# Side-chain replacements in a nanobody designed against a peptidyl-prolyl isomerase

The target was a peptidyl-prolyl cis-trans isomerase from Gammaproteobacteria.

Target sequence: MIRFETSHGAFVVELFPKEAPITVENFQRYVDDGHFDGTIFHRIVPGFVIQGGGFTADFVNKRTRAPISNEAQNGLKNLRGTLSMARTSDINSATSQFFVNLADNAFLDHGPRDFGYAVFGRSPYGC

Starting nanobody, numbered sequentially along the chain: DVQLQASGGGSVQAGGSLRLSCVASQNILIFAAFGWYRQVPGSQRERVALIYGGRIKYAGSVEGRFTISRDNAKNSIYLQMNNLKPEDSAVYYCRAVADHEYWGQGTQVTVSS

The two are predicted to dock like this:
């Protein structure tokens, strides 16, 4: 469990290290490094996602470690309240950015048309 | 994928004006932030102007001389540069932030004394 303090209140994140071991280790390292301090949710799409973890309020892109392998095939779905890793079109490009699903976003799941986005946690209280 | 096309650079005498344009391949309303940056060879890019959440910020060295604006119908962001100085000479890049950050290719601005 990790607690986040935001301008919209606090929320708690449960991580799934069994299903997403690489992703959870990566996320935990950023947490331990204080990487998320000063970052914002820079992209808000009502009814879809909120995304953060990469940019400060002045839109400075914080430096990251090397990207990680995508664990989207882990069987977890992009359901409302889950956390997934943001990435470029390169499926193995995730670093520190993540998003919270505001709806059940099945088109983000691993499948034959898209490798998908790796779910690694959830927030029982949402944002 | 978002593509940005910057244009409008050129050579001008000190005290002159230029208007830079940046055209996006998608509706610019999807951007959380949009801005202009500049780079002199051998240096890091520096922020010149930023639009975020209805607010506009300028670098101190350009405030009062440069104006960032947008035209939603043309999917474009502009930088009006007035009273140009030789130290404004640089390659100018437009930047957009949505899911990720995107950069246009640069446009050269050269201001002669």

Nothing was measured in the laboratory: all structures were predicted, and each effect was judged from the computed interface.

## 1. R95L + D99N

The first mutant altered the binder's CDR3 loop. R95 had formed a hydrogen bond to the backbone of target F59, while D99 had rested against target R43 and bonded through its own backbone to target Q51. The pair was predicted to be severely damaging, and the starting design remained the parent sequence. No reliable binding mode emerged. Both replacements removed a charge, and their effects could not be separated.

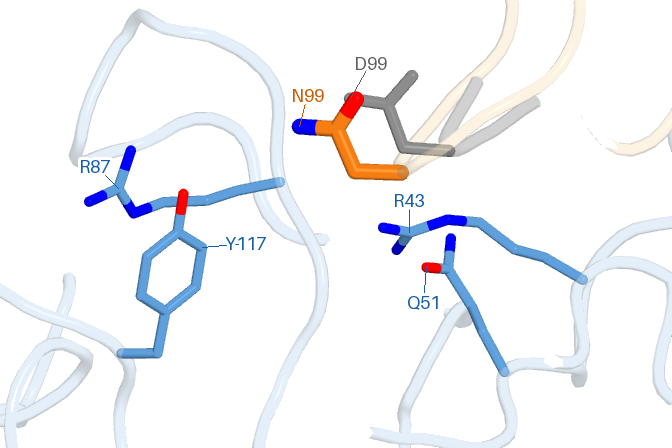
The site of D99N near target R43 and Q51, with the old side chain in gray, the new one in orange and target residues in blue. Here and below, any dashes link polar atoms that lie close in one sampled model; a bond that most other predictions lack is treated as absent in the text.

## 2. Y52N + A98L + E101F

Binder Y52, in CDR2, had lain against target F59. In CDR3, the backbone of A98 had bonded to target H42, and E101 had touched target F55 and N61, hydrogen bonding to the latter. These replacements were expected to hurt greatly and were dropped. The complex became uncertain; a lost aromatic contact, crowding or a missing polar partner could each have contributed.

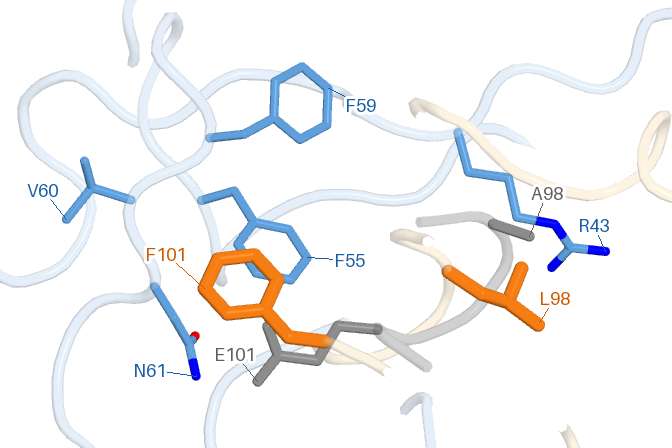
E101F and A98L, shown with target R43, F55, F59 and N61.

## 3. E101M

Here only binder E101, the partner of target F55 and N61, was replaced. The prediction was for heavy damage, so the parent sequence was kept. The mutant could not be placed with confidence. Methionine offers a flexible nonpolar chain but no carboxylate, suggesting that the hydrogen bond to N61 helped to steady this version of the interface.

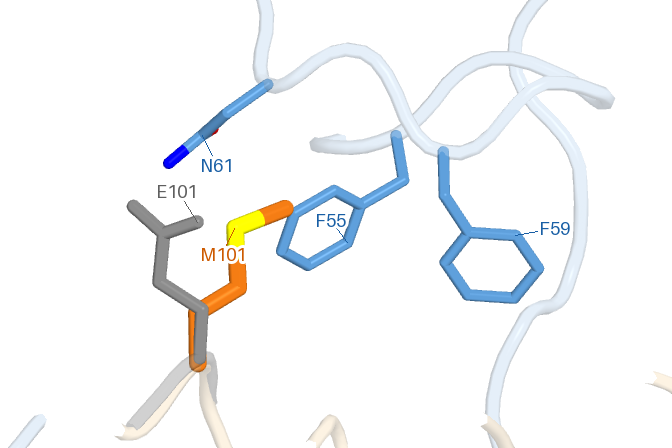
E101M laid onto the earlier design's pose, beside target F55, F59 and N61.

## 4. R95L

This mutant isolated the replacement of binder R95, which had bonded to the backbone of target F59. Leucine alone was predicted to be highly damaging and was not retained. No dependable complex was obtained. A backbone carbonyl needs a hydrogen bond donor, and the shorter, nonpolar leucine side chain presumably left that need unmet.

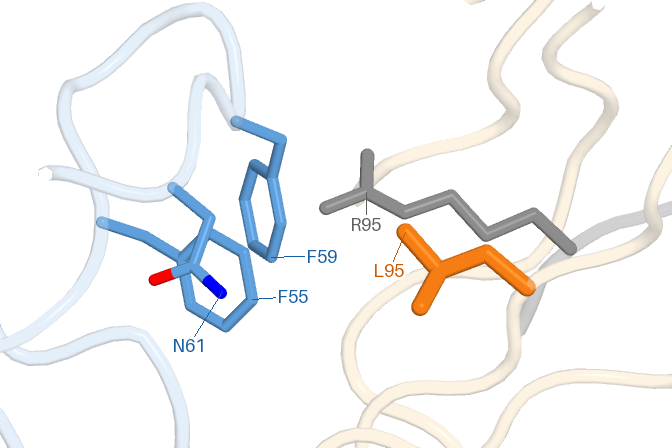
R95L with target F55, F59 and N61.

## 5. R95I + E101L

Aliphatic residues took the place of both binder R95, bonded to the target F59 backbone, and E101, bonded to target N61. The combination was expected to hurt badly, leaving the parent sequence unchanged. Its orientation on the target was unresolved, plausibly because neither new side chain could form a hydrogen bond.

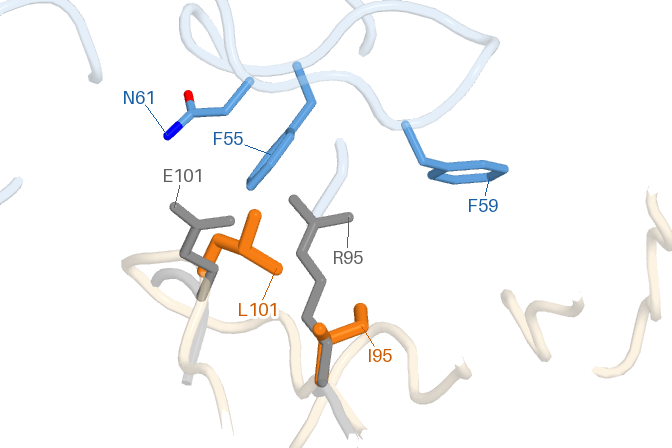
E101L and R95I near target F55, F59 and N61.

## 6. D99N + E101Q

Binder D99, beside target R43 and Q51, and E101, beside target F55 and N61, became their corresponding amides. This was predicted to be damaging, though less so than the preceding mutants, and was set aside. Again the placement was unreliable. Since shape and polarity were largely preserved, negative charge may have mattered at one or both positions.

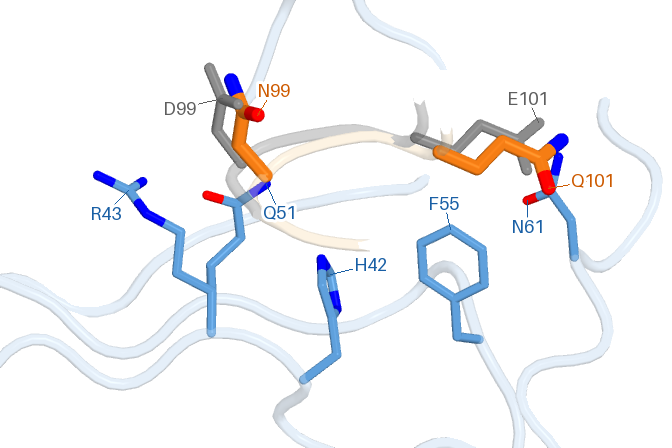
D99N and E101Q among target H42, R43, Q51, F55 and N61.

## 7. K57Y + D99Q

In CDR2, binder K57 had formed a salt bridge with target D58; in CDR3, D99 had contacted target R43 and Q51. Replacing both was expected to hurt considerably, and neither replacement was kept. There was no trustworthy complex to inspect. Each had removed a charge lying near an opposite one on the target, but either could have been responsible.

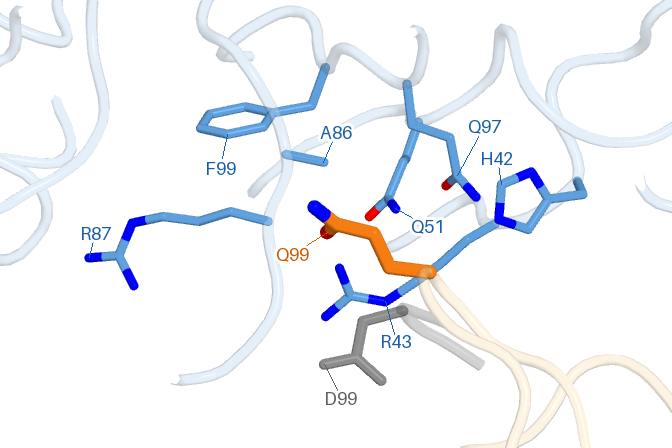
D99Q superimposed on the earlier design's pose, with target H42, R43 and Q51.

## 8. H100R

Binder H100, in CDR3, had hydrogen bonded to the backbone of target R87 and leaned on target T88. Arginine was predicted to be tolerated, with essentially no change, and the parent sequence stayed as it was. The new side chain only grazed target F55 and T88. The histidine's hydrogen bond therefore seemed dispensable.

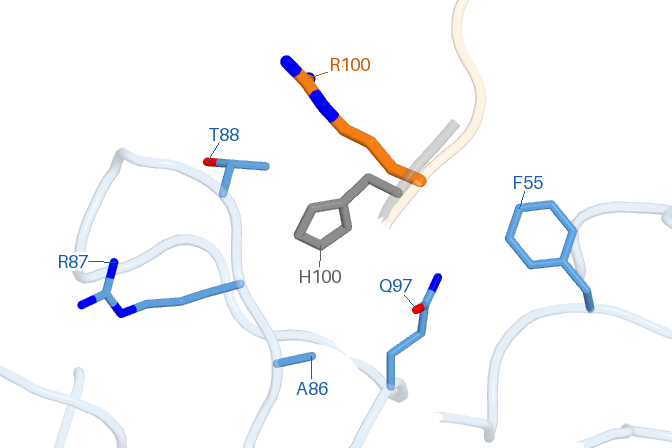
H100R beside target F55, A86, R87, T88 and Q97.

## 9. I30S + A33P + H100Y

In CDR1, binder I30 had made no persistent target contact, whereas A33 had touched target F59. H100 had engaged target R87 and T88. The three replacements together were predicted to be damaging and were discarded. The binding mode became uncertain. Proline might have distorted CDR1, or tyrosine might have fitted poorly, but no replacement was tested alone.

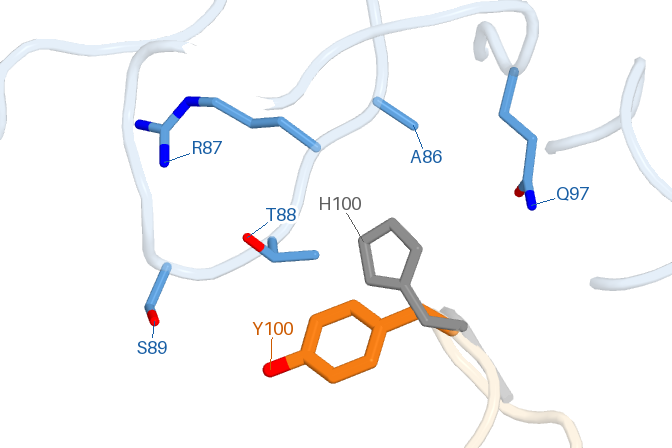
H100Y overlaid on the earlier design's pose, near target A86, R87, T88 and Q97.

## 10. L50I + Y52F + R95P

These binder positions all bordered target F59: L50 in CDR2 had brushed it and target D58, Y52 had lain against it, and R95 had bonded to its backbone. Severe damage was predicted, and the parent sequence stood. No credible complex formed in the model. Proline removed a donor and constrained the backbone, making it a likelier, though unproven, cause than the conservative CDR2 replacements.

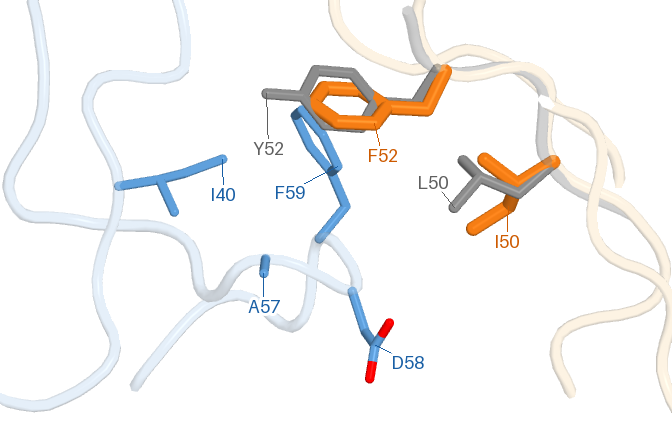
Y52F and L50I placed on the earlier design's pose, with target A57, D58 and F59.

## 11. R95V + E101H

This mutant again replaced binder R95 and E101, the hydrogen bond partners of target F59 and N61, respectively. It was expected to hurt substantially and was not carried forward. Its position on the target was ill defined. Valine could not reproduce the arginine's bond, and whatever polarity histidine supplied was apparently insufficient to compensate.

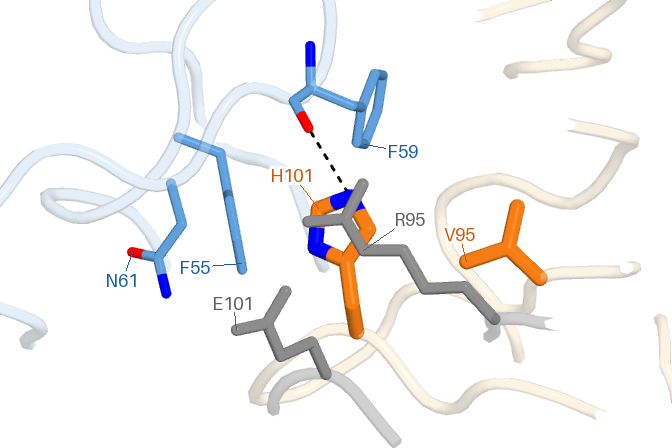
E101H and R95V alongside target F55, F59 and N61.

## 12. A32V + A98S

Binder A32, in CDR1, had touched target F59, and the backbone of A98 had bonded to target H42. These modest enlargements were predicted to be advantageous, and the mutant became the parent sequence. V32 and S98 preserved the same contacts. Valine may have fitted more snugly against F59, or serine may have steadied CDR3, but the contacts did not distinguish these possibilities.

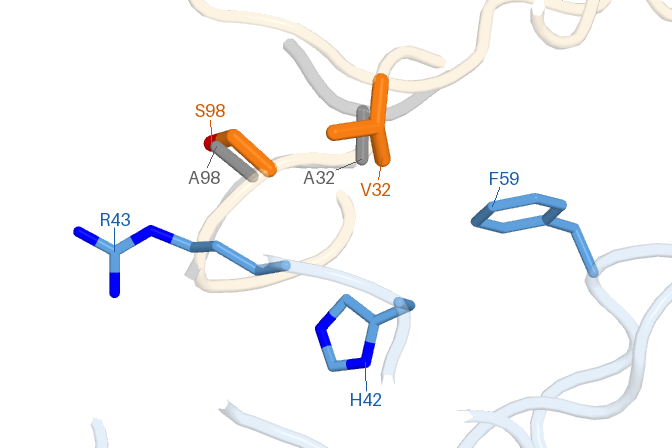
A32V and A98S with target H42, R43 and F59.

## 13. V32A + A33P + H100Y

Binder V32 and A33 had both contacted target F59, while H100 had rested on target R87 and T88 and bonded to the R87 backbone. Restoring alanine while introducing proline and tyrosine was expected to hurt greatly, so the parent sequence was retained. The complex could not be modelled reliably. As in mutant 9, A33P and H100Y occurred together, leaving their separate effects unknown.

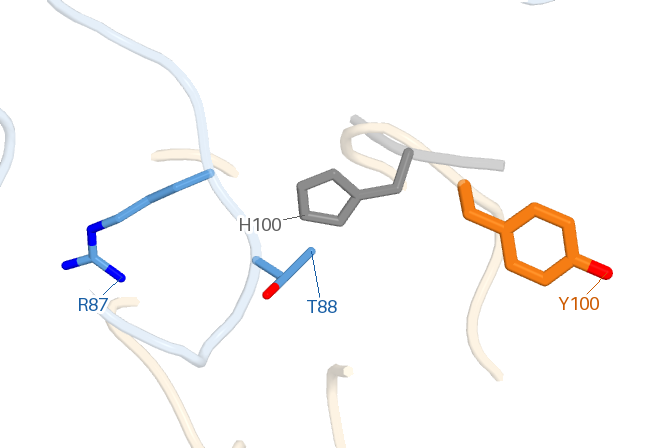
H100Y next to target R87 and T88.

## 14. H100F

Binder H100, with its contacts to target R87 and T88, was now changed alone to phenylalanine. The replacement was predicted to be strongly advantageous and entered the parent sequence. F100 gave up the hydrogen bond but settled against target A86, R87, T88 and Q97. A nonpolar ring probably covered this mostly loop-built surface better than histidine or arginine had. The result also raised the possibility that the tyrosine mutants had suffered from their extra hydroxyl or from the accompanying proline.

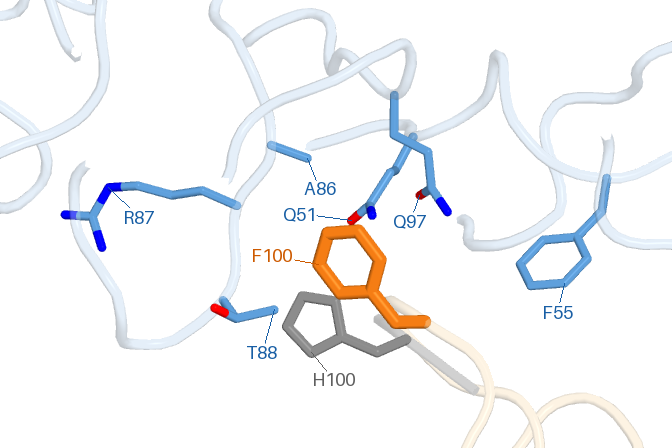
H100F among target A86, R87, T88 and Q97.

## 15. D99E + F100A + E101M

The backbone of binder D99 had bonded to target H42 and Q51, F100 had covered target A86, R87, T88 and Q97, and E101 had engaged target F55 and N61. Changing all three was predicted to be damaging, and the mutant was rejected.

E99 kept only the bond to Q51, A100 reached only T88, and M101 touched F55 and N61 without hydrogen bonding. Elsewhere, binder V32 shifted from target F59 to R43, binder R47 and L50 gained contacts with F59, and the bonds from binder R95 and S98 disappeared. The interface seemed to have slipped as packing and polar contacts were lost together. Unlike in mutant 3, however, methionine at 101 was compatible with a defined complex.

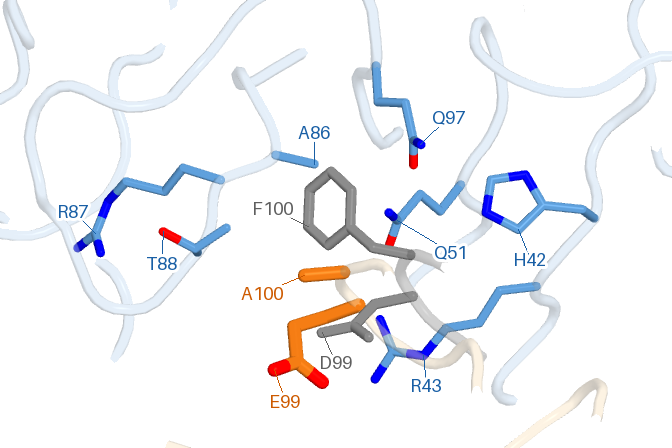
D99E and F100A with target H42, R43, Q51, A86, R87, T88 and Q97.

## 16. D99F

Binder D99, whose backbone had bonded to target H42 and Q51, was replaced on its own. Phenylalanine was expected to hurt severely and was not adopted. No convincing binding mode remained. Although those bonds did not involve the side chain, a small acidic residue near target R43 may have held the loop in position to make them.

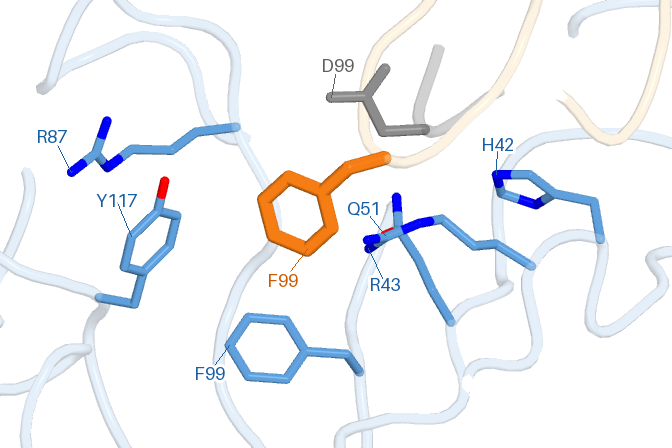
D99F near target H42, R43 and Q51.

## 17. F31M + F34V + G54D

Binder F31 and F34, in CDR1, and G54, in CDR2, had made no lasting contact with the target. Together their replacements were expected to help, and all three joined the parent sequence. The new residues also lacked steady contacts. However, binder D1 gained a hydrogen bond to target S89 and binder V32 reached target H42, while the salt bridge from binder K57 to target D58 was lost. An indirect adjustment of the loops seemed likely, although no single replacement could be credited.

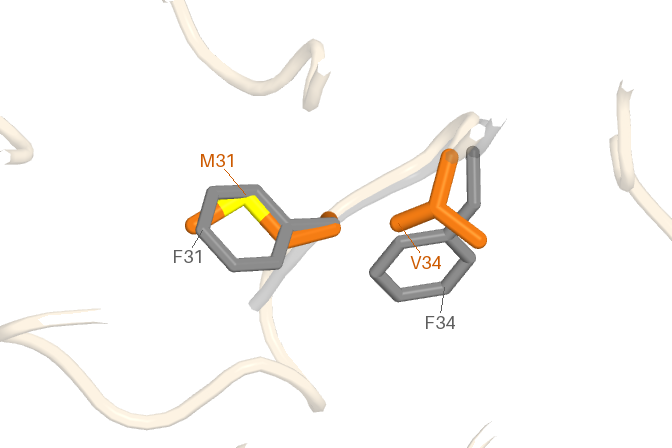
F31M and F34V, with no target residue close enough to be drawn.

## 18. L50F + R95K

Binder L50 had made only glancing contact with target D58 and F59, and R95 had bonded to the F59 backbone. This pair was predicted to be damaging, so the parent sequence was preserved. F50 lay against F59 and K95 maintained the hydrogen bond, so the contacts alone did not explain the decline. Still, lysine was the only substitute at 95 to accompany a defined complex, consistent with a preference for a long, positively charged donor.

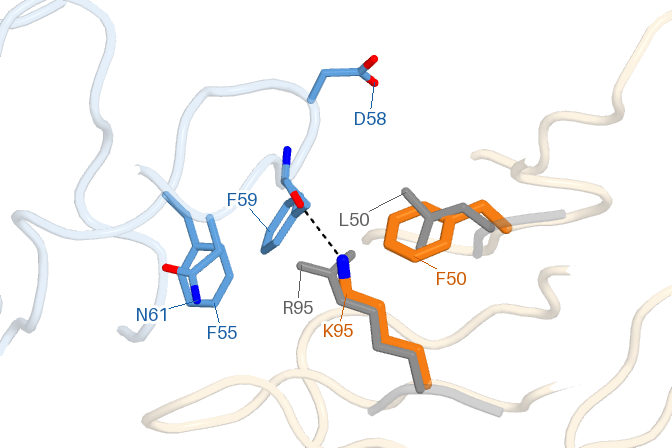
R95K and L50F beside target F55, D58, F59 and N61.

## 19. L50M + R95P

The same binder positions, L50 at the edge of target D58 and F59 and R95 at the F59 backbone, received methionine and proline. The mutant was expected to hurt greatly and was discarded. It had no dependable placement, as with every mutant carrying a nonpolar residue at 95, although a contribution from methionine could not be excluded.

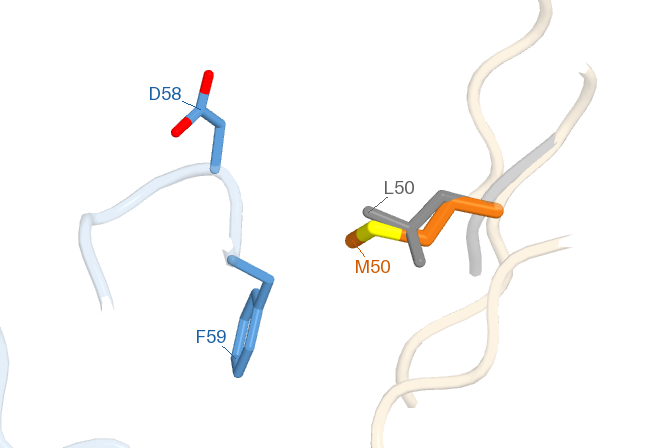
L50M laid onto the earlier design's pose, with target D58 and F59.

## The resulting design

The best design was mutant 17, which combined F31M + A32V + F34V + G54D + A98S + H100F. Its interface was modelled with confidence and was predicted to be far better than that of the starting nanobody.

Final sequence: DVQLQASGGGSVQAGGSLRLSCVASQNILIMVAVGWYRQVPGSQRERVALIYGDRIKYAGSVEGRFTISRDNAKNSIYLQMNNLKPEDSAVYYCRAVSDFEYWGQGTQVTVSS

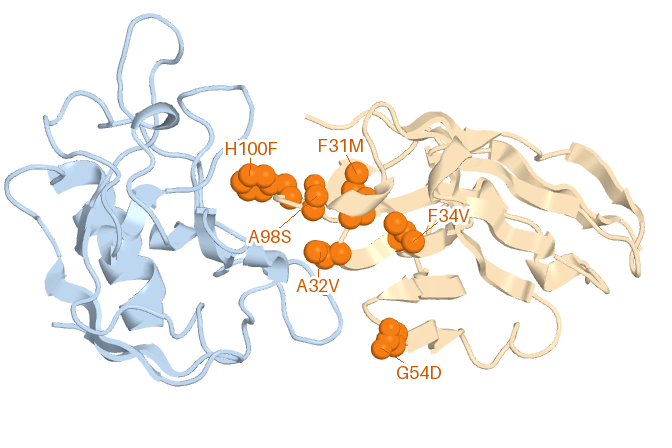
The whole final complex, with the target in pale blue, the binder in pale orange and side chains differing from the start as orange spheres.

## What the predictions favored at this target

The favored design surrounded target F59 with binder V32, A33, Y52 and V97, the last also covering target F55. Polar contacts secured this patch: binder R95 and R47 bonded to the backbones of target F59 and D58, and binder E101 to target N61. Arginine at 95 and glutamate at 101 were the preferred residues, and a nonpolar replacement at either was enough to undo the starting complex in the model.

Beside target H42, R43 and Q51, the predictions favored small side chains, serine at binder position 98 and aspartate at 99, with the backbone supplying the hydrogen bonds. The clearest gain attributable to one replacement came from phenylalanine at binder position 100, against target A86, R87, T88 and Q97. By contrast, the histidine's hydrogen bond there and the salt bridge to target D58 both appeared expendable.

The predictions argued against stripping the charge from binder positions 95 and 101 or placing a bulky ring at 99. Proline at 33 or 95 also warranted caution, although it appeared only alongside other replacements. Overall, they favored preserving the polar anchors of CDR3 while presenting a nonpolar ring to the target surface around T88.